Biochemist: The target is a STAS/SEC14 domain-containing protein from Maricaulis: MPVILEAGSPASLLLVRFSGTLAPDGAAEDLARISEESAGYSALLADWREAEIALSTIEFMSLTDDWFRMPAARLKAAHIFHAERHKDQAMLFQTKGFLVGGQFRVFSEYGEARSWLDAWTGPRA

The starting antibody Fv, with heavy (HC) and light (LC) chains each numbered sequentially, is: VH: EVQLVESGGGLIQPGGSLRLSCAASGFTFSEYAMSWVRQAPGKGLEWVSVINTEGEIYYADSVKGRFTISRDNSKNTLYLQMSSLRAEDTAVYYCARVNYNGSNYWGQGTMVTVSS VL: DIQMTQSPFTLSASVGDRVTITCRASQSIITLFNWYQQKPGKAPKLLIYAIHKLKSGVPSRFSGSESGTDFTLTISSLQPEDFATYYCQQLGADLTTFGQGTKVEIK

Predicted structure:
């Protein structure tokens, strides 16, 4: 599995790093695992920058739909995509999330993502 | 049943201002993104603006700086404040409920005519 | 900005015909892509979302597909109630755009 999960600082933050190929025949299982592991956390930082997203448009749209139905999608989340390689995927992900209205943001830089998460310290009131 | 009812359209001179309202019923209004889409007489559809459940907003370039979308969840009402109106703003204005898959419910529209 | 070029602008057809309407994006994109039907004097109705998925209650004679920058709506056997104007829509983070429309008229 090309997905690494670990507790961050603070320990209520789940860190997710993608370091391999996200392919159609494993992508849903990877997301389900992340959502299951998120159950003890209040925030999520997902770093996609090293991922190779080997999904067609239809496949990526379906995966994104599945994600936004999962409990993990309700956490405050920062998603970091590679600015050039993932431009279209990041745009689609942001659009679908915008329409759902979740507490998330898409970034291309770790420092910006971290600053945004650190400014938010808990669940919505 | 989902219902969306637009109002506030009418005849206005160029440079004028007008506020459109959309009354929503039959669903939990606060849980959905809402949008305005317009259609000039005999022409196609043109997206105008969208507001999500968190109050984040997007505008089409053609209306940015002149139109303001807003919502009042306590009244189940979507608004479009239009200013600096131009002849090319003449259209039927539709209110639409949006989910992550598009505009799945539409009102019947209200006509705005901008003419000297 | 992404431009959507919808063709044909007008299509004359008979009941039972196979009808194909195309939208071409000005560049290759990964996007939400929808189809709407509009009858005279009525608001548009969502037919197809996410390129190929039918909205609940839409007859199976409607289908959507993608090849490269081309997005296609097909009506496999045209029915009298299908005479209408059809619009494509792309939905991206910064911009949403409708095609110019295709009016399907009785021959």
């Amino acid at each position: 599995m090309p997905v690494i999960l670990e507790a961050g600082s603070p320990a209520s933050l789940l860190l997710v790093r993608f370091s391999g190929t996200l392919a159609p025949d494993g992508a849903a299982e990877d997301l389900a695992r992340i959502s299951e592991e998120s159950a003890g956390y209040s925030a999520l930082l997902a770093d996609w920058r090293e991922a190779e997203i080997a999904l067609s448009t239809i496949e990526f749209m379906s995966l994104t739909d599945d994600w936004f139905r999962m409990p993990a999608a309700r956490l405050k989340a920062a998603h970091i995509f590679h600015a050039e390689r993932h431009k279209d995927q990041a745009m689609l992900f942001q659009t679908k999330g915008f329409l759902v209205g979740g507490q998330f943001r898409v970034f291309s830089e770790y420092g910006e993502a971290r600053s945004w998460l650190d400014a938010w310290t808990g669940p919505r009131a | 049943e989902v219902q969306l009812v637009e109002s506030g359209g009418g005849l206005i001179q160029p440079g004028g201002s007008l506020r459109l309202s959309c009354a929503a019923s039959g669903f939990t209004f606060s849980e959905y993104a809402m949008s305005w889409v317009r259609q000039a007489p005999g022409k196609g559809l043109e997206w105008v603006s969208v507001i999500n459940t968190e109050g984040e907003i997007y505008y089409a370039d053609s209306v940015k700086g002149r139109f303001t979308i807003s919502r009042d969840n306590s009244k189940n009402t979507l608004y479009l404040q239009m200013s600096s109106l131009r002849a090319e703003d003449t259209a039927v204005y539709y209110c639409a409920r949006v989910n992550y898959n598009g505009s799945n419910y539409w009102g019947q529209g209200t006509m705005v005519t901008v003419s000297s | 900005d992404i431009q959507m070029t919808q063709s044909p602008f007008t299509l004359s057809a008979s009941v039972g015909d196979r009808v194909t309407i195309t939208c071409r994006a000005s560049q290759s994109i990964i996007t939400l892509f929808n189809w709407y039907q509009q009858k005279p004097g009525k608001a548009p109705k969502l037919l197809i979302y996410a390129i190929h998925k039918l909205k609940s209650g839409v007859p199976s004679r409607f289908s959507g597909s993608e090849s490269g920058t081309d997005f296609t709506l097909t009506i496999s056997s045209l029915q009298p109630e299908d005479f209408a104007t059809y619009y494509c829509q792309q939905l991206g983070a910064d911009l949403t755009t409708f095609g110019q429309g295709t009016k399907v008229e009785i021959k």

Structural biologist: Every structure and effect we discuss is a model's prediction, plausible but unverified by experiment.

Biochemist: Is the candidate with HC N99V and LC S28N going to bind the target worse?

Structural biologist: Yes, it is predicted to bind worse. HC N99 only grazes target L99, as LC S28 does target D88. The candidate cannot be placed reliably, and such marginal contacts don't explain why.

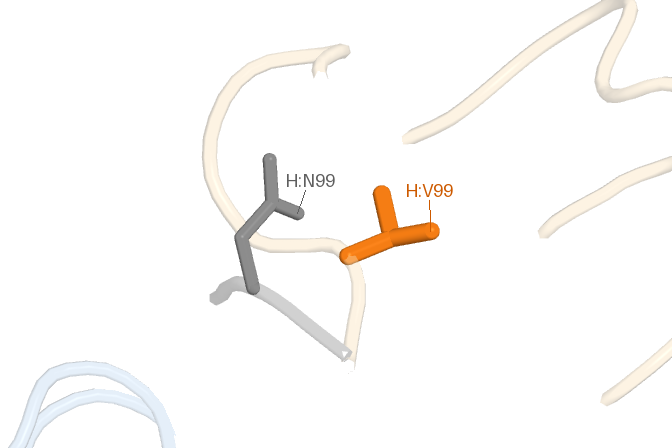
HC N99V, with the old side chain gray and the new one orange; target residues, otherwise blue, are too distant to appear. Each close-up shows one of several predicted models, with close polar atoms joined by dashes; a bond that most other predictions lack is treated as absent in the text.

Biochemist: Predict the outcome of HC Y100S on complex formation.

Structural biologist: It is predicted to be favored, so this becomes the parent sequence. In CDR-H3, tyrosine lies against target D65 and V100 and hydrogen-bonds to R69. Serine instead hydrogen-bonds to target D65 and, through its backbone, to K96. The smaller residue may let the loop settle against these charged groups.

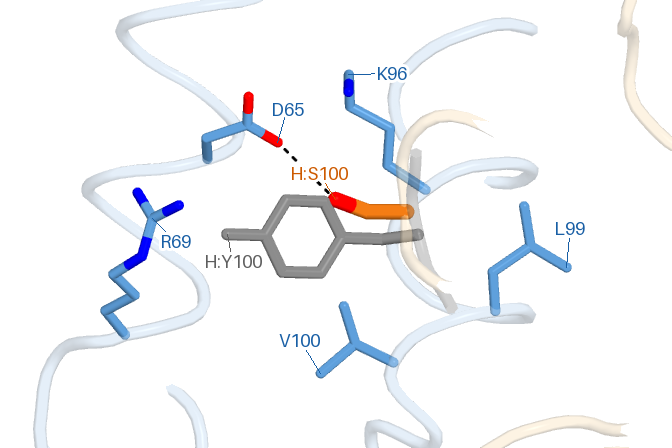
HC Y100S with target D65, R69, K96 and V100.

Biochemist: Would you keep or drop HC S100L with LC I30Y?

Structural biologist: Drop it; predicted binding suffers badly. No dependable complex emerges. Leucine lacks serine's hydroxyl for bonding to target D65, and tyrosine may crowd the spot where LC I30, in CDR-L1, meets target T57, D88 and L92. Either mutation could be responsible.

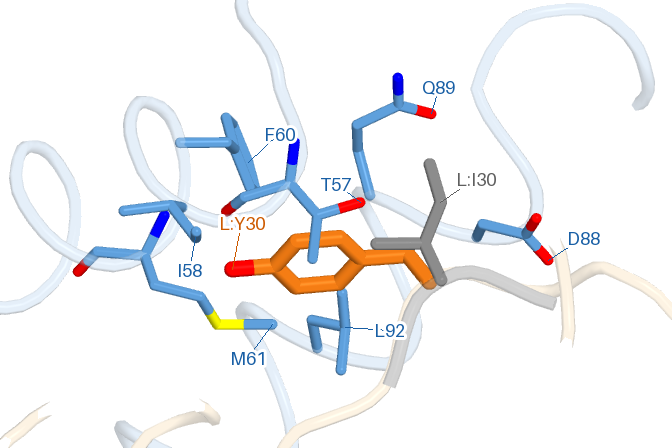
LC I30Y laid onto the parent's pose, with target T57, D88, Q89 and L92.

Biochemist: Is LC I30F alone going to bind worse?

Structural biologist: Yes, far worse in the model. Isoleucine fits against target T57, D88 and L92, whereas phenylalanine leaves the complex uncertain. An aromatic ring is probably too bulky here, which would also fit the tyrosine result.

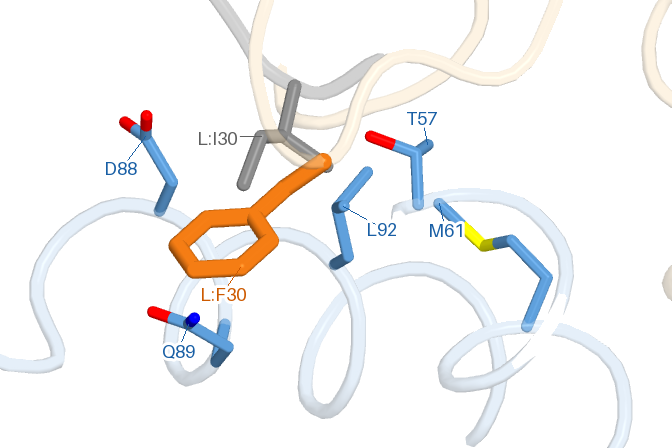
LC I30F laid onto the parent's pose, with target T57, M61, D88 and L92.

Biochemist: What do HC T53S and HC N101Y do to complex formation?

Structural biologist: It is predicted to be strongly disfavored. HC T53 brushes target V100 and G101, while HC N101 hydrogen-bonds to target K96. Without a trustworthy structure for the candidate, I can't say what replaces those contacts or blame either mutation.

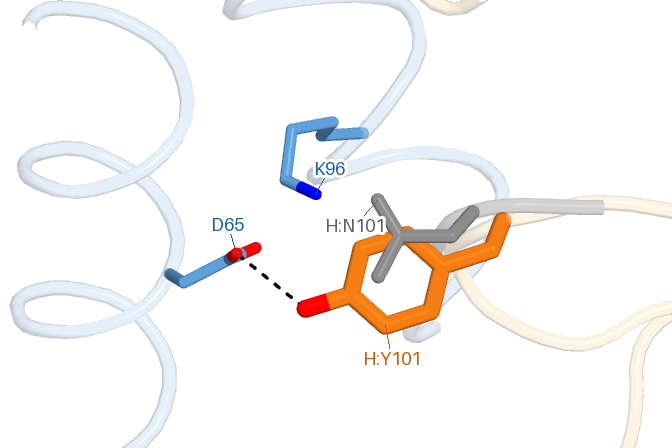
HC N101Y with target D65 and K96.

Biochemist: Keep or drop HC I57V with HC Y58L?

Structural biologist: Either way; predicted binding hardly shifts, so the parent sequence stays. In CDR-H2, position 57 skims target F98 with either residue, and leucine at 58 rests against F98 as tyrosine does. That contact apparently doesn't require a ring.

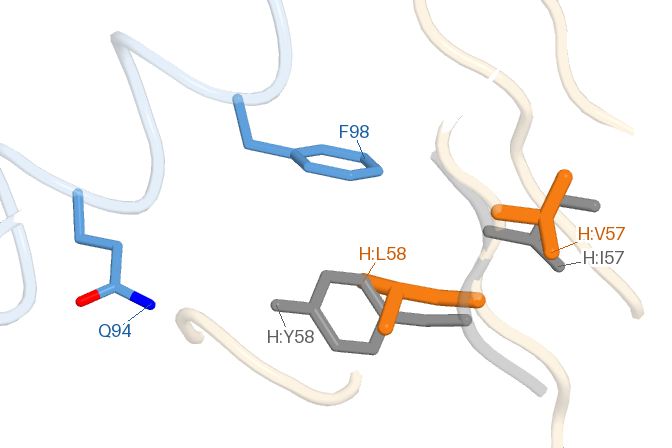
HC I57V and Y58L with target Q94 and F98.

Biochemist: Is HC V50P with HC Y58G going to bind worse?

Structural biologist: Yes, weaker binding is expected. Both original side chains touch target F98, and the candidate has no convincing placement. Glycine removes a packing surface, and proline may distort the strand leading into CDR-H2.

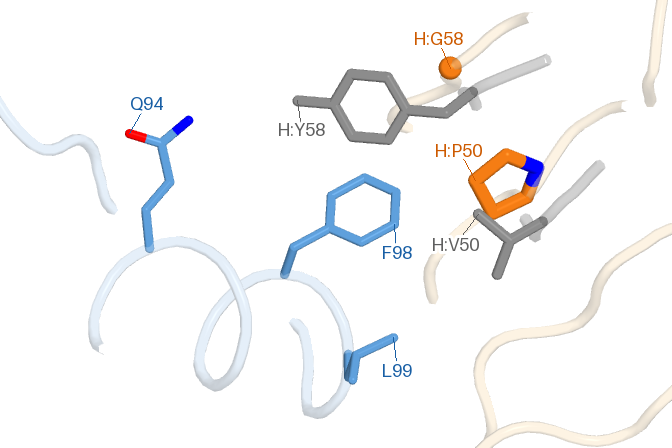
HC V50P and Y58G with target Q94, F98 and L99.

Biochemist: Predict the outcome of HC N52Y with LC T31S.

Structural biologist: Complex formation is predicted to be strongly disfavored. HC N52 sits against target F98 and hydrogen-bonds to its backbone, while LC T31 only skirts target T57, M61 and L92. I suspect the loss of asparagine's short polar side chain, but the mutations come together and the new arrangement is uncertain.

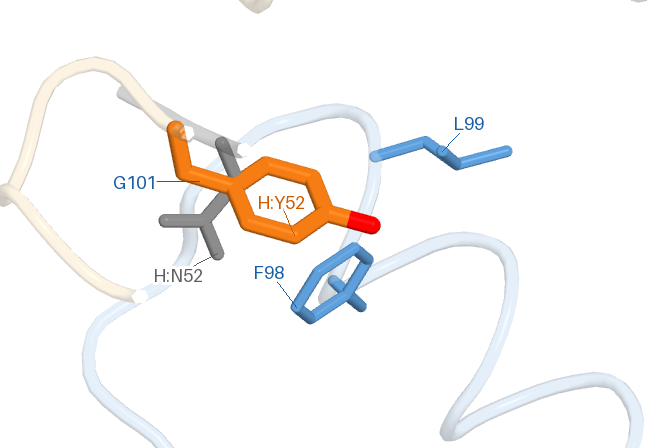
HC N52Y laid onto the parent's pose, with target F98, L99 and G101.

Biochemist: Would you keep LC L91V with LC A93I?

Structural biologist: Keep it as the new parent sequence; predicted binding improves. In CDR-L3, valine at 91 loosens the contact with target T95. Isoleucine at 93 retains alanine's contact with target M91 and backbone hydrogen bond to T95, and also reaches Q94 and F98. Covering more of that helix plausibly drives the gain, though neither mutation is isolated.

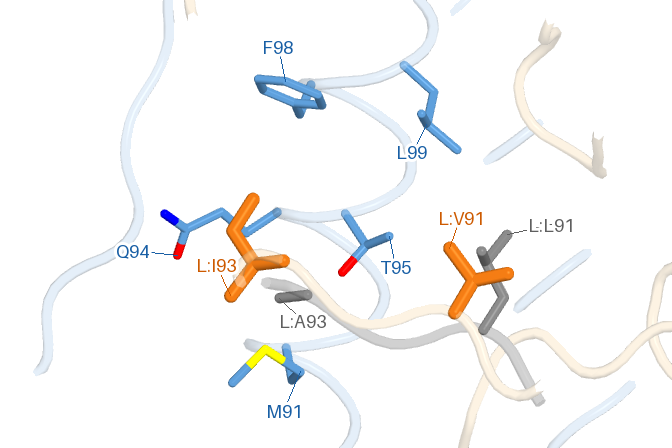
LC L91V and A93I with target M91, Q94, T95 and F98.

Biochemist: Is HC Y58M with LC I30L going to bind worse?

Structural biologist: Yes, the prediction is worse. Methionine still meets target F98. Leucine preserves the contacts with target T57 and D88, including a backbone hydrogen bond to D88, and adds F60, Q89 and L92. The contacts don't explain the decline; touching more residues needn't mean fitting better.

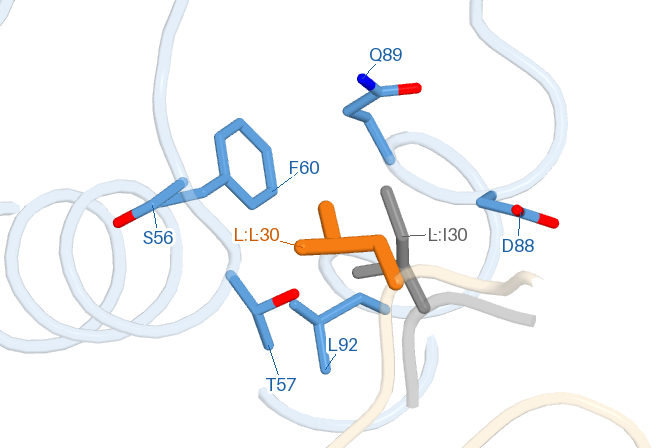
LC I30L with target T57, F60, D88, Q89 and L92.

Biochemist: How do HC A33L and HC E56S affect complex formation?

Structural biologist: It is predicted to be heavily disfavored. HC A33, in CDR-H1, just reaches target L99, and HC E56 leans on target F98. No reliable structure results. Leucine might overfill the space, or serine might be too short to replace glutamate.

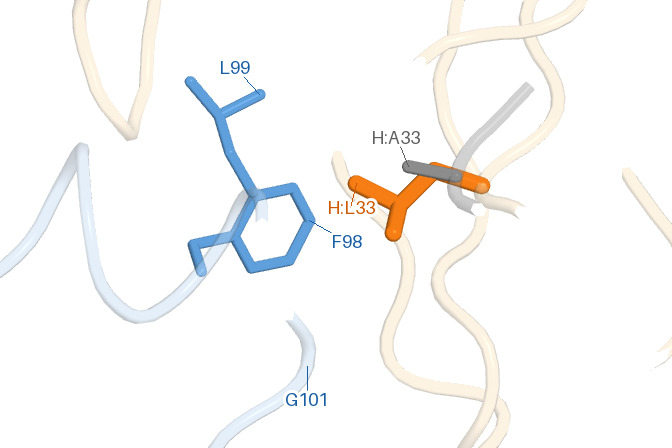
HC A33L with target F98, L99 and G101.

Biochemist: Keep or drop HC E56L alone?

Structural biologist: Drop it; modelled binding suffers severely. Leucine still touches target F98, but LC I30 loses its backbone hydrogen bond to target D88, and LC L32 loses target L92 and T95. Perhaps glutamate's charge helps orient the whole Fv, which a hydrophobic contact alone cannot do.

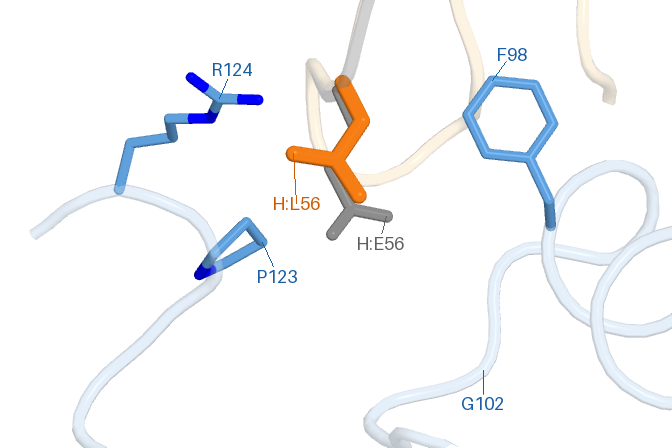
HC E56L with target F98, G102 and R124.

Biochemist: Is LC L32I with LC T96W going to bind worse?

Structural biologist: No, it is predicted to bind better, and becomes the parent sequence. Isoleucine keeps leucine's contacts with target L92, T95 and K96. In CDR-L3, threonine has no lasting partner, whereas tryptophan reaches target L99. Elsewhere, LC I51 gains target T57 and I58, and the HC S100 backbone bonds to target K96 again. Covering the hydrophobic L99 probably helps, though both mutations may contribute.

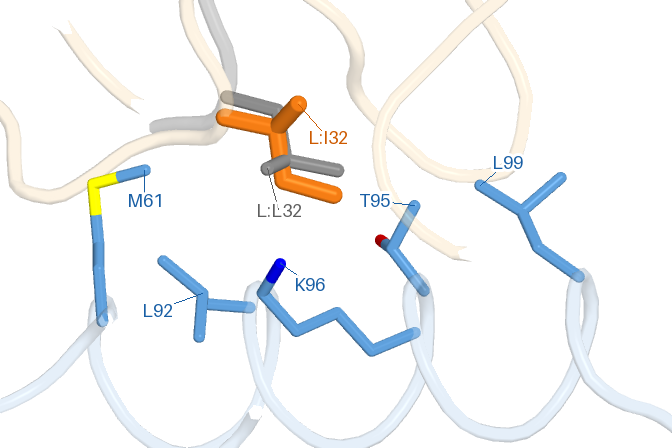
LC L32I with target L92, T95, K96 and L99.

Biochemist: Predict the outcome of LC I51V with LC V91I.

Structural biologist: Complex formation is predicted to be essentially unaffected, so the parent sequence stands. In CDR-L2, the shorter valine holds target I58 and M61 but loses T57, while LC position 91 still only grazes target T95. The LC I30 backbone bond to target D88 also goes, apparently at little net cost.

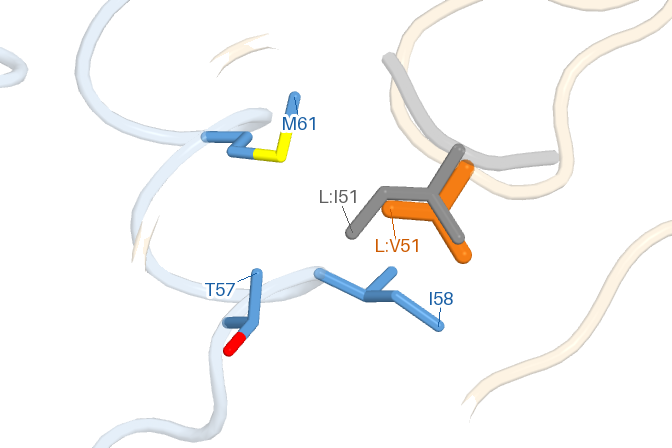
LC I51V with target T57, I58 and M61.

Biochemist: Would you keep HC A33T with HC E56W?

Structural biologist: Drop it; predicted binding suffers. Threonine keeps alanine's contact with target L99 and adds a hydrogen bond to its backbone. Tryptophan keeps target F98 and adds R105. Those gains don't explain the result, but losing the negative charge might, as with the other HC E56 replacements.

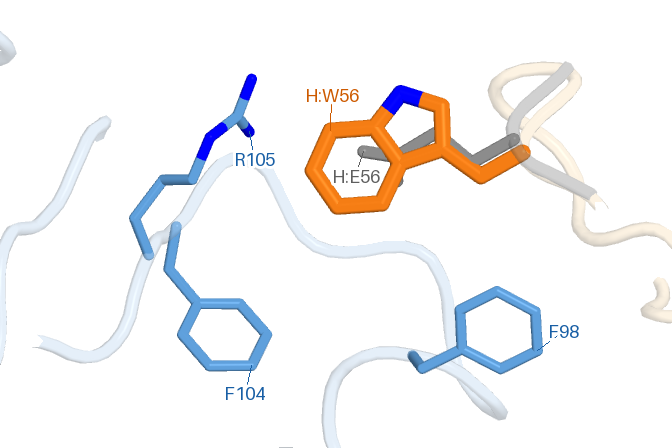
HC E56W with target F98, F104 and R105.

Biochemist: Is HC N101Y with LC K55Q going to bind worse?

Structural biologist: No, better binding is predicted, and both mutations are kept. Asparagine hydrogen-bonds only to target K96. Tyrosine lies against target M61, D65 and K96, hydrogen-bonding to the M61 backbone and to both charged residues, although HC S100 loses its backbone bond to target K96. LC position 55 makes no lasting contact either way, so tyrosine is the likelier contributor. Its earlier poor showing may reflect the accompanying HC T53S or the different parent sequence.

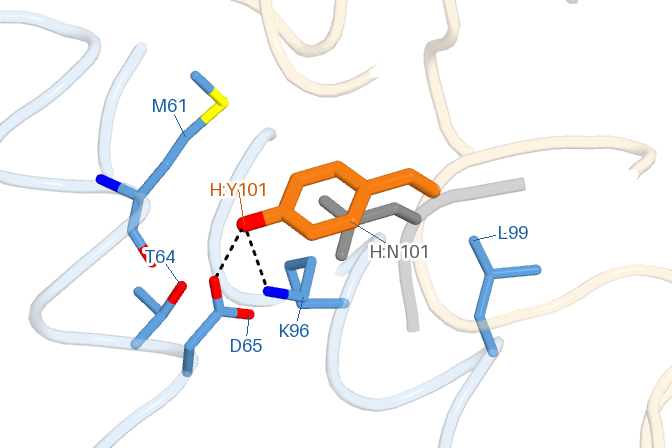
HC N101Y with target M61, T64, D65 and K96.

Biochemist: Which design is best overall?

Structural biologist: That last candidate, predicted to bind far better than the start. It carries HC Y100S and N101Y, plus LC L32I, K55Q, L91V, A93I and T96W: VH: EVQLVESGGGLIQPGGSLRLSCAASGFTFSEYAMSWVRQAPGKGLEWVSVINTEGEIYYADSVKGRFTISRDNSKNTLYLQMSSLRAEDTAVYYCARVNSYGSNYWGQGTMVTVSS VL: DIQMTQSPFTLSASVGDRVTITCRASQSIITIFNWYQQKPGKAPKLLIYAIHKLQSGVPSRFSGSESGTDFTLTISSLQPEDFATYYCQQVGIDLWTFGQGTKVEIK

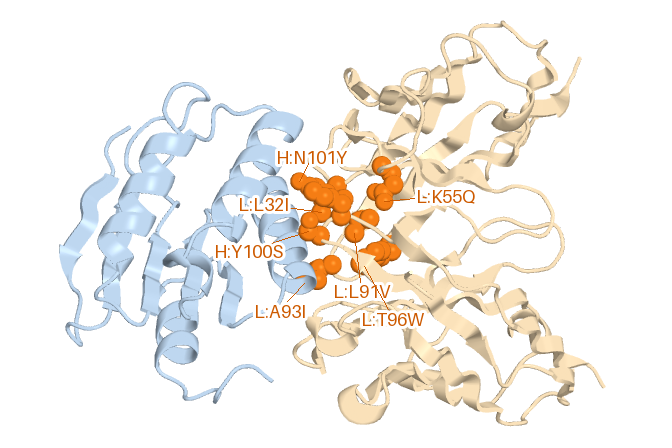
The final complex, with the target pale blue, the binder pale orange and the mutated side chains as orange spheres.

Biochemist: What does this target want from a binder?

Structural biologist: The predictions favor hydrophobic cover along its helices. HC V50 and Y58 and LC I93 surround target F98, while HC V98 and LC W96 cover target L99. Branched aliphatic residues suit LC 30, 32 and 51, against the surface around target T57, M61 and L92.

They also favor well-placed polar groups: asparagine at HC 52 for the target F98 backbone, and a small serine at HC 100 beside a tyrosine that bonds to target D65 and K96. In the final model, HC E54, HC E56 and LC K53 form salt bridges with target R124, R105 and D65, respectively.

The predictions argue against aromatic rings at LC 30, giving up the glutamate at HC 56 and, less certainly, disrupting the CDR-H2 residues around target F98.